# Designing a binder for peroxynitrite isomerase 1, edit by edit

The target is peroxynitrite isomerase 1 from Actinomycetota, possibly one domain of the full protein. The binder is a minibinder of 86 residues.

Target sequence: MVAPVPLHPDVVALAPLLGVWVGEGTGEYPTVPSFAYTEEITFGHVGKPFLSYVQRTRAADDGRPLHSETGYVRSPAPHCVEWILAHPTGITEILEGILERIVTGEGDTLRIDVESTAVGRSASAKEVSAVGRTIELAGDTLTYSVRMAAVGMPLQHHLSAVLHRA

Starting design: QLRAALRRYGLAEYHPGEFNPVYMYGLRELGPSGNVTEDNVREATREAFERFEYPPLPPEKFEAAVLVFLELIREEVAKRAARAAQ

Predicted starting complex, target first:
Amino acid sequence: MVAPVPLHPDVVALAPLLGVWVGEGTGEYPTVPSFAYTEEITFGHVGKPFLSYVQRTRAADDGRPLHSETGYVRSPAPHCVEWILAHPTGITEILEGILERIVTGEGDTLRIDVESTAVGRSASAKEVSAVGRTIELAGDTLTYSVRMAAVGMPLQHHLSAVLHRA
Amino acid sequence: QLRAALRRYGLAEYHPGEFNPVYMYGLRELGPSGNVTEDNVREATREAFERFEYPPLPPEKFEAAVLVFLELIREEVAKRAARAAQ
């Protein structure tokens, strides 16, 4: 096995994200019944100024595949985070926001709070107009929430999950 | 966008990535109320600089940055209001 490539300086603050995360989440939205899912997220790198991101979910009840997405995370300046995403549903997202390290007596929390600055849609994709995400990582626990404005609904809570490092 | 606004207000020498978190902080603090004024944008900008431990700007550059953020936050709030009215 080739020795690991050093992490690019631009993304050192994102290093706690690296690896595989497994856990569970729930989803809700006014237009659909509430649901539960299992999730796997992988963050990686190749020594360039970005991380790779891959995510998959399965329905908690029968294990059927639900959603996946892939993309990149960038931090071109301190406290700046950009998340570029593609969805198989015909949606792309450019999310931008704030990266912070919150130090407490119990340890460090990495917090990412982003909102969409662009949402792309193929002609056949369902309407999605805005997305927001909050991610918190403390030790080996990663939690997130997703807000979404879609199908005529205003921006509101859609997904939340708790994952642990695999 | 942020880069173009920075250029229009005489801030082209600054990296947009350093200012984007300040803009997003202001949008997060002021966007939900929809009441976006120069004074509360100035205060949010000052808070963000302190929170992120950014070095101070020359006074006239700081005021120019406040105007950039005021313009962008107002545009985004208007966009959100138009979306909600659909």

Every structure and every binding outcome below is a computed estimate, and only experiments could confirm it.

## The site

The binder faces a patch of target strands rich in acids: E96, E100, D113 and E115, with the basic R111 among them. Between the charges lie smaller nonpolar spots such as C80 and I98. Beside the strands runs a loop, P76 to H79.

In the starting design, helix 2 of the binder supplies N20, which hydrogen-bonds to target E96, and P21, which rests on H79 and C80. Further along, M24 covers E96, G97 and I98, Y25 touches I98, and R28 forms a salt bridge with D113 while sitting near the like-charged R111. From helix 3, R51 pairs with E100 and F52 lies against H79, I98 and E100. In the loop that follows, the Y54 side chain hydrogen-bonds to the backbone of P78. On helix 4, R80 pairs with E115.

Each trial edits the best design so far, called the template here. An edit is carried forward only if the prediction improves.

## Trial 1: N20R + R46L

N20, on helix 2, hydrogen-bonds to target E96. R46, on helix 3, has no lasting contact with the target. The edits put a positive charge at 20 and a nonpolar side chain at 46.

Carrying N20R + R46L, the binder is probably a weaker binder than the template, which stays as it was. R20 does form a salt bridge with E96 and touches C80, and the binder's R28 gains one with E100. F52, however, loses its contact with E100. The contacts are mixed and don't really explain the result.

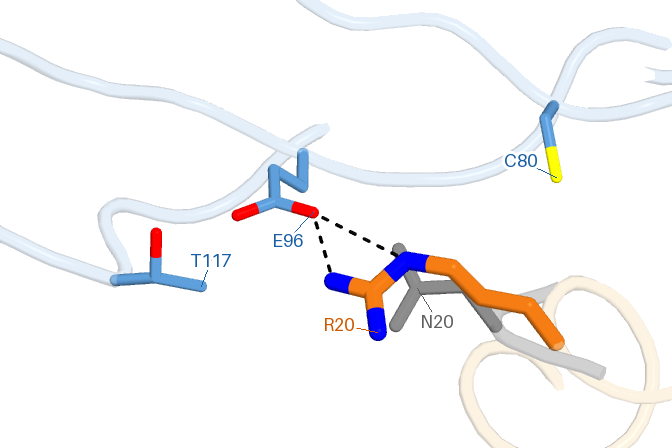
Close-up of N20R, with the old side chain in gray, the new one in orange, and target residues C80, E96 and T117 in blue. Dashes in these pictures mark polar contacts in a single prediction; some don't hold up in repeat predictions, and the text doesn't count them.

## Trial 2: E18R + R28Q + F52Q

E18 opens helix 2 and only grazes target A77. R28 pairs with D113, and F52 covers H79, I98 and E100. The edits reverse a charge, remove a charge and replace an aromatic ring with a polar chain.

After E18R + R28Q + F52Q, the binder is predicted to show a large loss in affinity relative to the template, which is kept. The model finds no dependable placement for the variant, so there are no new contacts to read. A likely factor is that neutral Q28 cannot form a salt bridge with D113, though the three edits can't be separated.

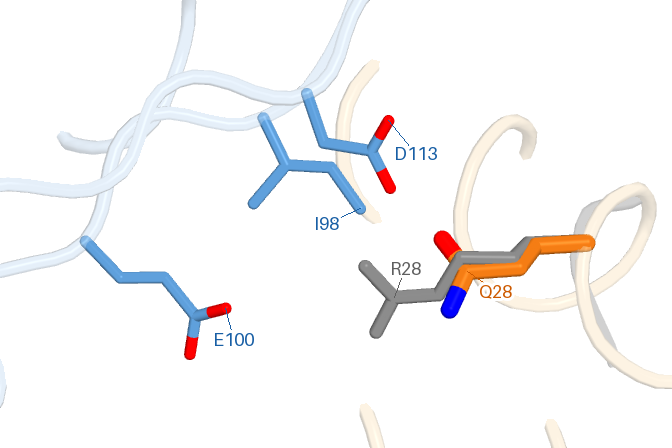
Close-up of R28Q, with the variant laid onto the earlier design's pose and target residues I98, E100 and D113 shown.

## Trial 3: N20R + A44I

N20R returns, again replacing the hydrogen bond to E96. Its partner this time is A44, a helix 3 residue with no steady target contact, which becomes the bulkier isoleucine.

If the binder undergoes N20R + A44I, its complex with the target is expected to form less readily, and the template doesn't change. R20 again pairs with E96 and touches C80, while I44 stays clear of the target. Y54 loses its hydrogen bond to the P78 backbone, which may be part of the cost.

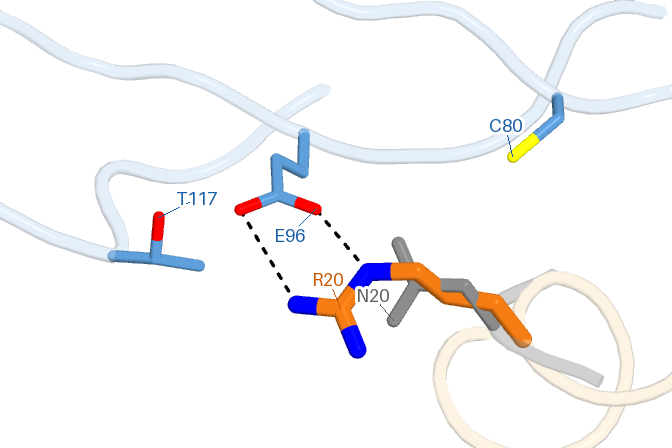
Close-up of N20R in the variant that also carries A44I, with target residues C80, E96 and T117.

## Trial 4: A12E + N20R

A12 sits in a loop away from the target, and the edit gives it a negative charge. N20R swaps the hydrogen bond to E96 for a possible salt bridge, as before.

Binding to the target is what is assessed for the A12E + N20R variant, and the variant is predicted to bind far less strongly than the template, which stays in place. R20 pairs with E96, R28 adds a salt bridge with E100, and M24 reaches E115. Against these gains, the binder's E76 now lies close to target E115. Two negative charges together may count against the complex, but that hardly seems enough to explain so large a drop.

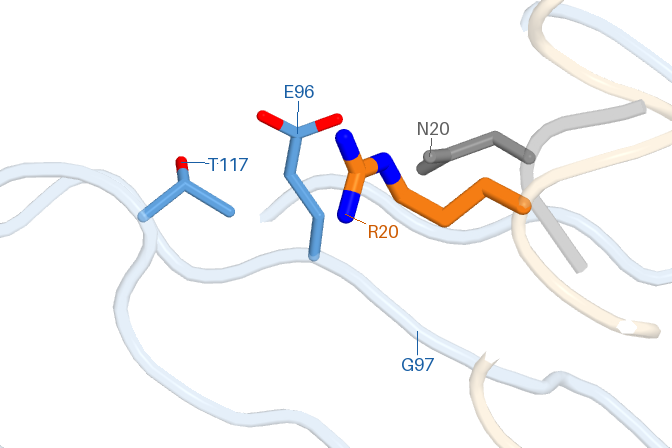
Close-up of N20R in the variant that also carries A12E, with target residues E96, G97 and T117.

## Trial 5: F52Q + Y54F + R83V

F52 covers H79, I98 and E100. Y54 hydrogen-bonds to the P78 backbone, and phenylalanine keeps its ring but drops the hydroxyl. R83, on helix 4, lies at the edge of S129, A130 and A149, and valine removes its charge.

Carrying F52Q + Y54F + R83V, the binder is probably a much weaker binder than the template, so none of the edits is kept. The variant has no trustworthy pose. F54 has no polar group on its side chain to hydrogen-bond to P78, which may contribute, but the trial can't divide the loss among its edits.

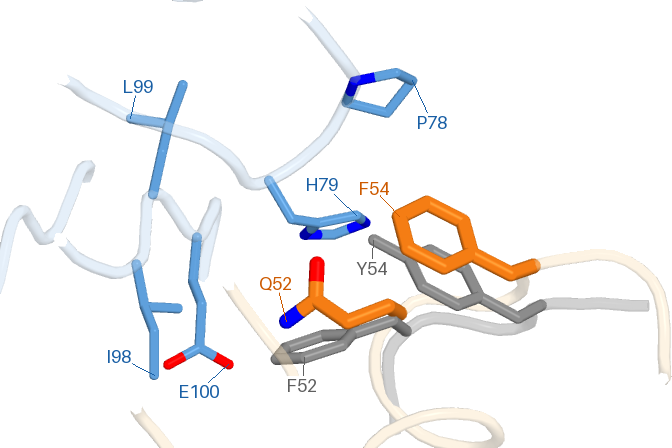
Close-up of F52Q and Y54F, with the variant laid onto the earlier design's pose and target residues P78, H79, I98, L99 and E100 shown.

## Trial 6: A12E + N20R + P21V

This trial repeats the pair from Trial 4 and adds P21V. P21 rests on H79 and C80, and valine is also nonpolar.

After A12E + N20R + P21V, the binder is predicted to show a gain in affinity over the template. All three edits are carried forward. V21 keeps the contact with C80 but gives up H79, and R20 pairs with E96. Elsewhere, the H15 side chain hydrogen-bonds to the P76 backbone, Y54 now also rests on P78, and R28 pairs with E100 as well as D113. Since the first two edits without P21V fared badly, P21V appears to make the difference in their company. Its own contact with C80 doesn't show why.

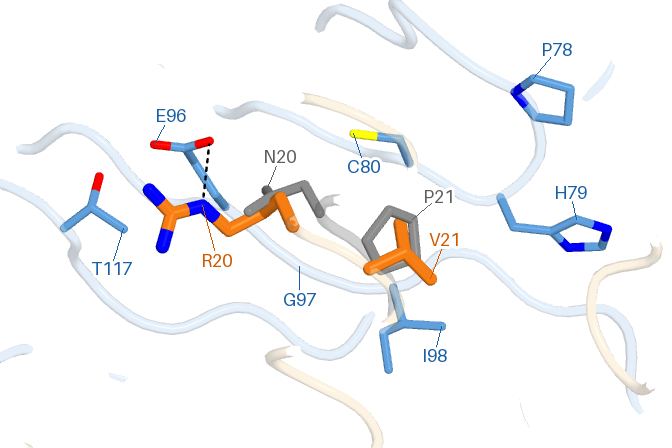
Close-up of P21V and N20R, with target residues P78, H79, C80, E96, G97, I98 and T117.

## Trial 7: Q1T + V21M + R51K

Q1, at the start of the chain, has no steady target contact. V21 rests on C80, and methionine is longer. R51 pairs with E100, and lysine keeps the positive charge.

If the binder undergoes Q1T + V21M + R51K, its complex with the target is expected to form far less readily, and the template stays. No reliable pose emerges. The longer M21 may fit less well beside C80, but R51K changes a salt-bridge residue at the same time, so the cause is open.

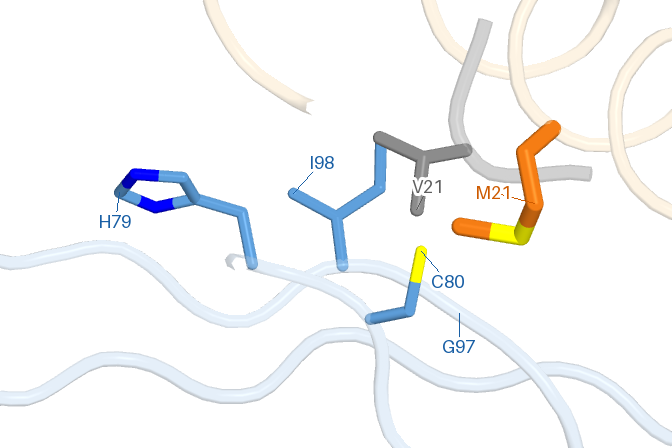
Close-up of V21M, with target residues H79, C80, G97 and I98.

## Trial 8: F52V + Y54M

F52 lies against H79 and I98 in the current template. Y54 touches P78 and hydrogen-bonds to its backbone. Both replacements are nonpolar and neither is aromatic.

Binding to the target is what is assessed for the F52V + Y54M variant, and the variant is predicted to bind far less strongly than the template, which is retained. Its placement is too uncertain to interpret. Valine is much smaller than phenylalanine, so it probably covers less of H79 and I98.

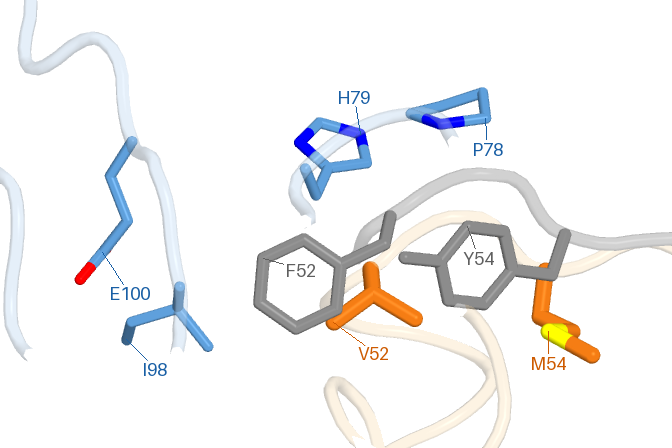
Close-up of F52V and Y54M, with target residues P78, H79, I98 and E100.

## Trial 9: Q1G + I73L

Neither position has a steady contact with the target. Q1 is at the chain's start, and I73 is on helix 4, where leucine is a nonpolar residue of the same size.

Carrying Q1G + I73L, the binder is probably a stronger binder than the template, and both edits are kept. G1 and L73 still don't make lasting contact with the target. The contacts offer no explanation, and the two edits can't be told apart.

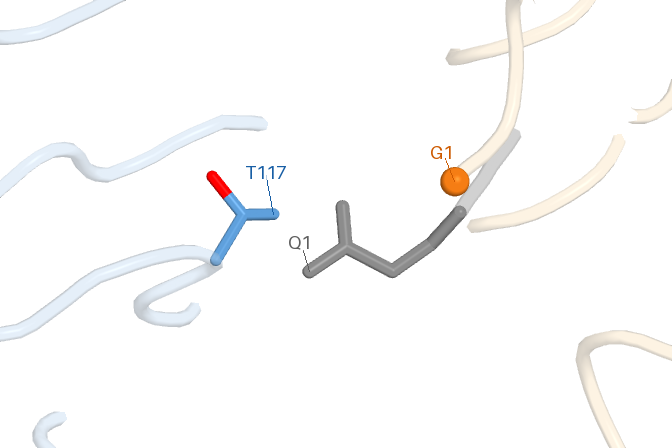
Close-up of Q1G, with target residue T117.

## Trial 10: L27K + R51H

L27, on helix 2, comes just within reach of E115, and lysine brings a positive charge toward that acid. R51 pairs with E100, and histidine takes its place.

After L27K + R51H, the binder is predicted to show a large loss in affinity relative to the template, which is unchanged. No new contact can be read with confidence. Histidine is mostly uncharged at neutral pH, so H51 would probably pair less well with E100.

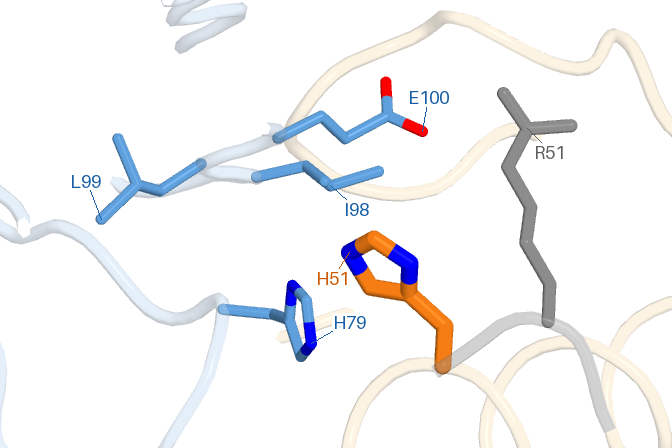
Close-up of R51H, with the variant laid onto the earlier design's pose and target residues H79, I98, L99 and E100 shown.

## Trial 11: R28E + Y54A

R28 bridges E100 and D113 while tolerating R111 nearby, and glutamate reverses its charge. Y54 holds P78 through packing and a hydrogen bond, and alanine removes nearly all of that side chain.

If the binder undergoes R28E + Y54A, its complex with the target is expected to form far less readily, so the template stands. The model offers no firm pose. A negative charge at 28 would probably be repelled by E100 and D113, though Y54A may cost something too.

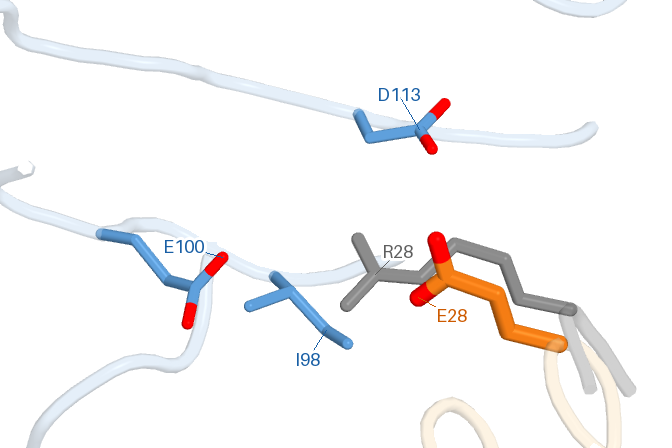
Close-up of R28E, with target residues I98, E100 and D113.

## Trial 12: E18D + R80Y

E18 grazes A77 and P78, and aspartate keeps its charge on a shorter chain. R80, on helix 4, forms a salt bridge with E115, and tyrosine is bulky but neutral.

Binding to the target is what is assessed for the E18D + R80Y variant, and the variant is predicted to bind far less strongly than the template, which remains. Its pose can't be relied on. Y80 cannot form a salt bridge with E115, a plausible part of the loss.

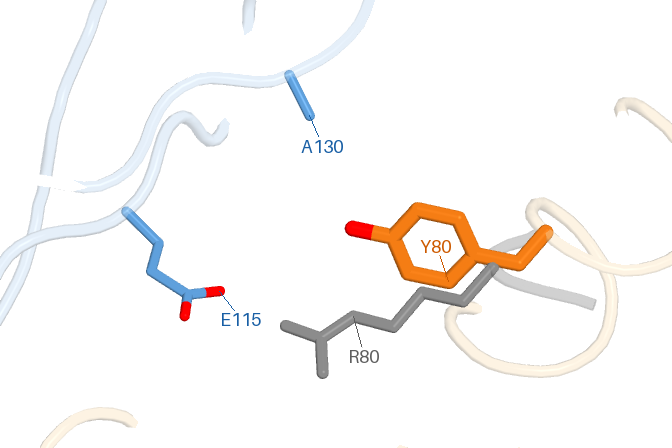
Close-up of R80Y, with the variant laid onto the earlier design's pose and target residues E115 and A130 shown.

## Trial 13: F52Q + R83Q

F52 lies on H79, I98 and E100. R83 is at the edge of S129 and A130. Both become glutamine, which is polar and uncharged.

Carrying F52Q + R83Q, the binder is probably a much weaker binder than the template, and neither edit is kept. Again there is no settled pose. Glutamine lacks the nonpolar ring that lies against I98, which may matter here, but R83Q can't be ruled out as a contributor.

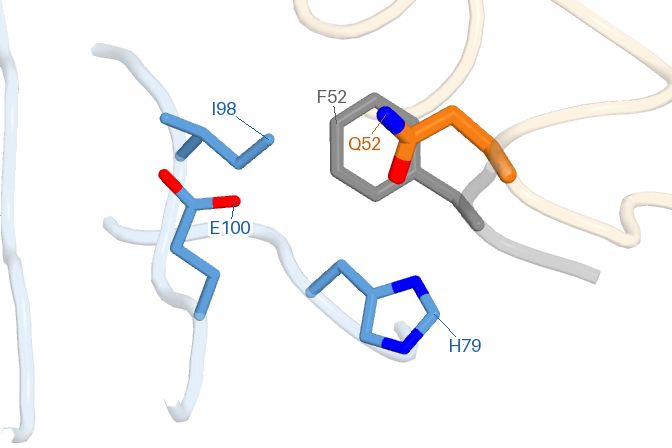
Close-up of F52Q, with target residues H79, I98 and E100.

## Trial 14: F52H + Y54D

Histidine at 52 keeps an aromatic ring but makes it smaller and more polar. Aspartate at 54 replaces the ring that touches P78 with a short, charged side chain.

After F52H + Y54D, the binder is predicted to show a large loss in affinity relative to the template, which is not altered. The variant's placement is unresolved. D54 has no ring to lay on P78, and H52 is less suited to nonpolar I98; either could contribute.

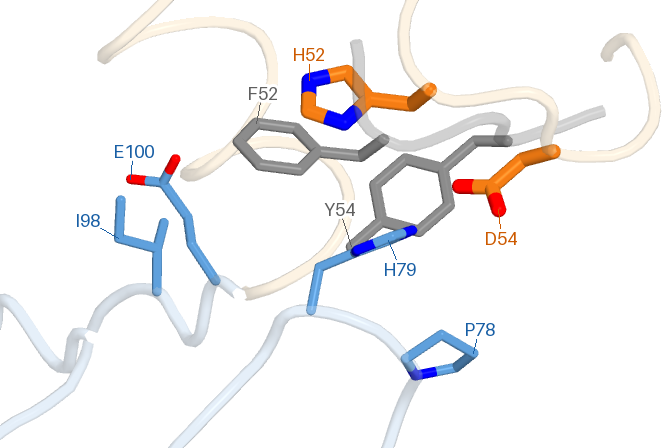
Close-up of F52H and Y54D, with target residues P78, H79, I98 and E100.

## Trial 15: R20A + Q86P

R20 pairs with E96 and rests on it, and alanine removes both the charge and most of the length. Q86, at the chain's end, only brushes G152.

If the binder undergoes R20A + Q86P, its complex with the target is expected to form about as readily, and the template is kept. A20 merely skims E96, and P86 has no steady contact. The salt bridge at 20 may therefore add little in this design, unless Q86P hides a loss.

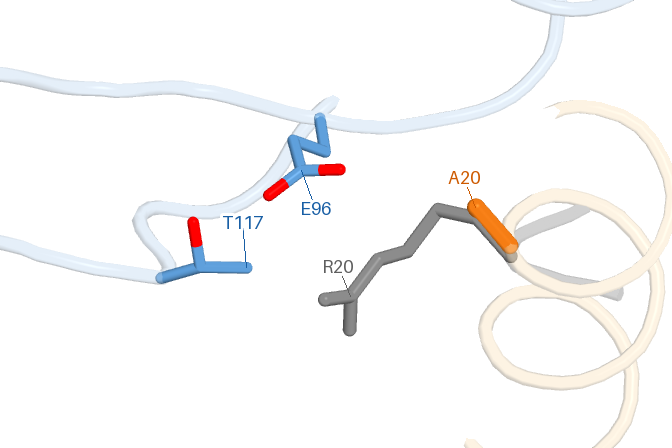
Close-up of R20A, with target residues E96 and T117.

## Trial 16: E18D + R28H

E18D returns, shortening an acid near A77 and P78. R28, with its salt bridges to E100 and D113, becomes histidine.

Binding to the target is what is assessed for the E18D + R28H variant, and the variant is predicted to bind far less strongly than the template, which holds its place. D18 grazes the same residues as before. H28 touches D113, but both salt bridges are gone, and Y54 loses its contacts with P78. The likely reason is that histidine, mostly neutral, is a poor stand-in for arginine between two acids.

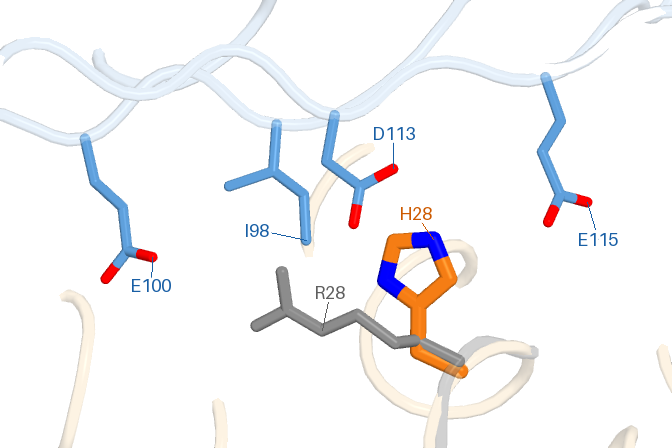
Close-up of R28H, with target residues I98, E100, D113 and E115.

## Trial 17: F19M + A44I

F19, on helix 2, and A44, on helix 3, have no steady target contact. Methionine is a flexible nonpolar replacement for the ring, and isoleucine adds bulk at 44.

Carrying F19M + A44I, the binder is probably a stronger binder than the template, and both edits are carried forward. Neither new side chain reaches the target. Y25 rests on I98, however, and the binder's R83 gains a salt bridge with E127 and a hydrogen bond to S129. Those gains fit the result, but the contacts don't show how the edits bring them about.

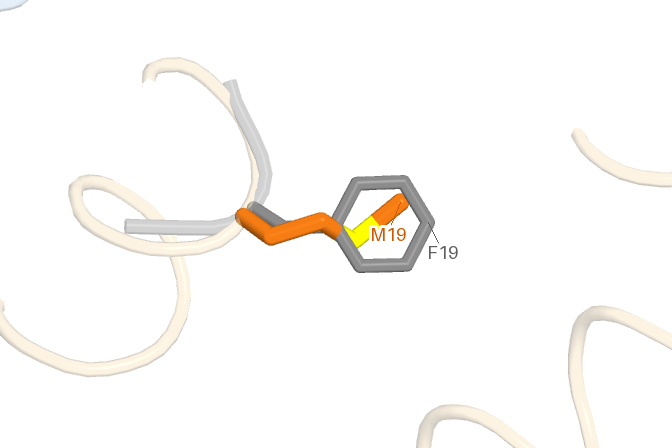
Close-up of F19M, where no target residue is close enough to be drawn.

## Trial 18: R20L + A84S

R20 pairs with E96, and leucine is nonpolar. A84, on helix 4, skirts P154, and serine adds a small polar group.

After R20L + A84S, the binder is predicted to show a loss in affinity relative to the template, which stays. L20 still lies against E96, where a nonpolar side chain is a poor match for an acid. S84 touches P154 as lightly as alanine did. R83 also loses its contacts with E127, S129 and A149, so the cause may lie there instead.

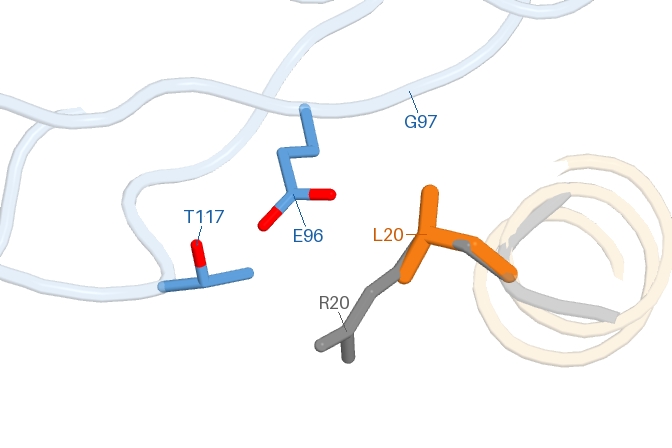
Close-up of R20L, with target residues E96, G97 and T117.

## The final design

The best design is the template left by Trial 17. It carries Q1G, A12E, F19M, N20R, P21V, A44I and I73L, and is predicted to bind far more strongly than the starting design.

Final design: GLRAALRRYGLEEYHPGEMRVVYMYGLRELGPSGNVTEDNVREITREAFERFEYPPLPPEKFEAAVLVFLELLREEVAKRAARAAQ

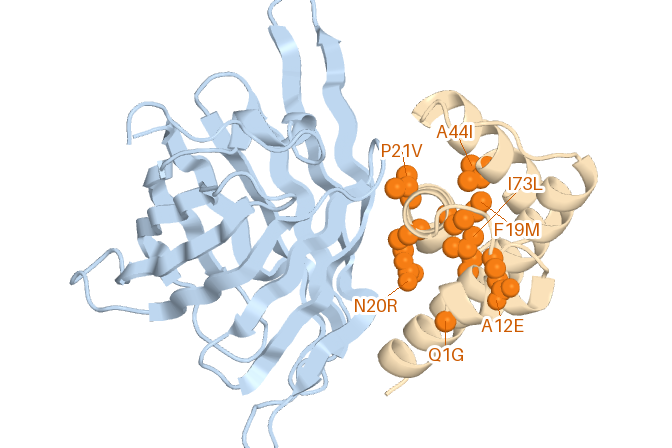
The whole final complex, with the target in pale blue, the binder in pale orange, and the side chains that differ from the start as orange spheres.

## What this target wants from a binder

The predictions favor positive charge opposite the target's acids. In the final model, R28 serves E100 and D113, R51 serves E100, R80 serves E115 and R83 serves E127. Neutral or negative replacements at 28 all coincide with large predicted losses, as do the changes tried at 51, 80 and 83. Even lysine at 51 appears in a losing set, so charge alone may not be enough. Each of these edits had company, so no single position's cost is known.

Position 20 is more forgiving. Arginine pairs with E96, yet alanine in its place comes out level, while leucine appears in a weaker variant.

Beside the charges, the site favors nonpolar and aromatic surface. F52 lies over H79 and I98, and glutamine, valine and histidine there all accompany large predicted losses. Y54 suits P78 with both a ring and a hydroxyl, and none of its replacements offers both. A small nonpolar residue suits position 21, next to C80: valine helps in its setting, while the longer methionine appears in a losing set. M24, Y25 and H15 also touch the target, but were never varied.

Away from the interface, changes such as Q1G + I73L and F19M + A44I can still improve the prediction, for reasons the contacts leave open. The computed evidence favors keeping the arginines and the two aromatic residues, avoiding acids or neutral side chains where arginine meets an acid, and testing edits singly to learn what each one does.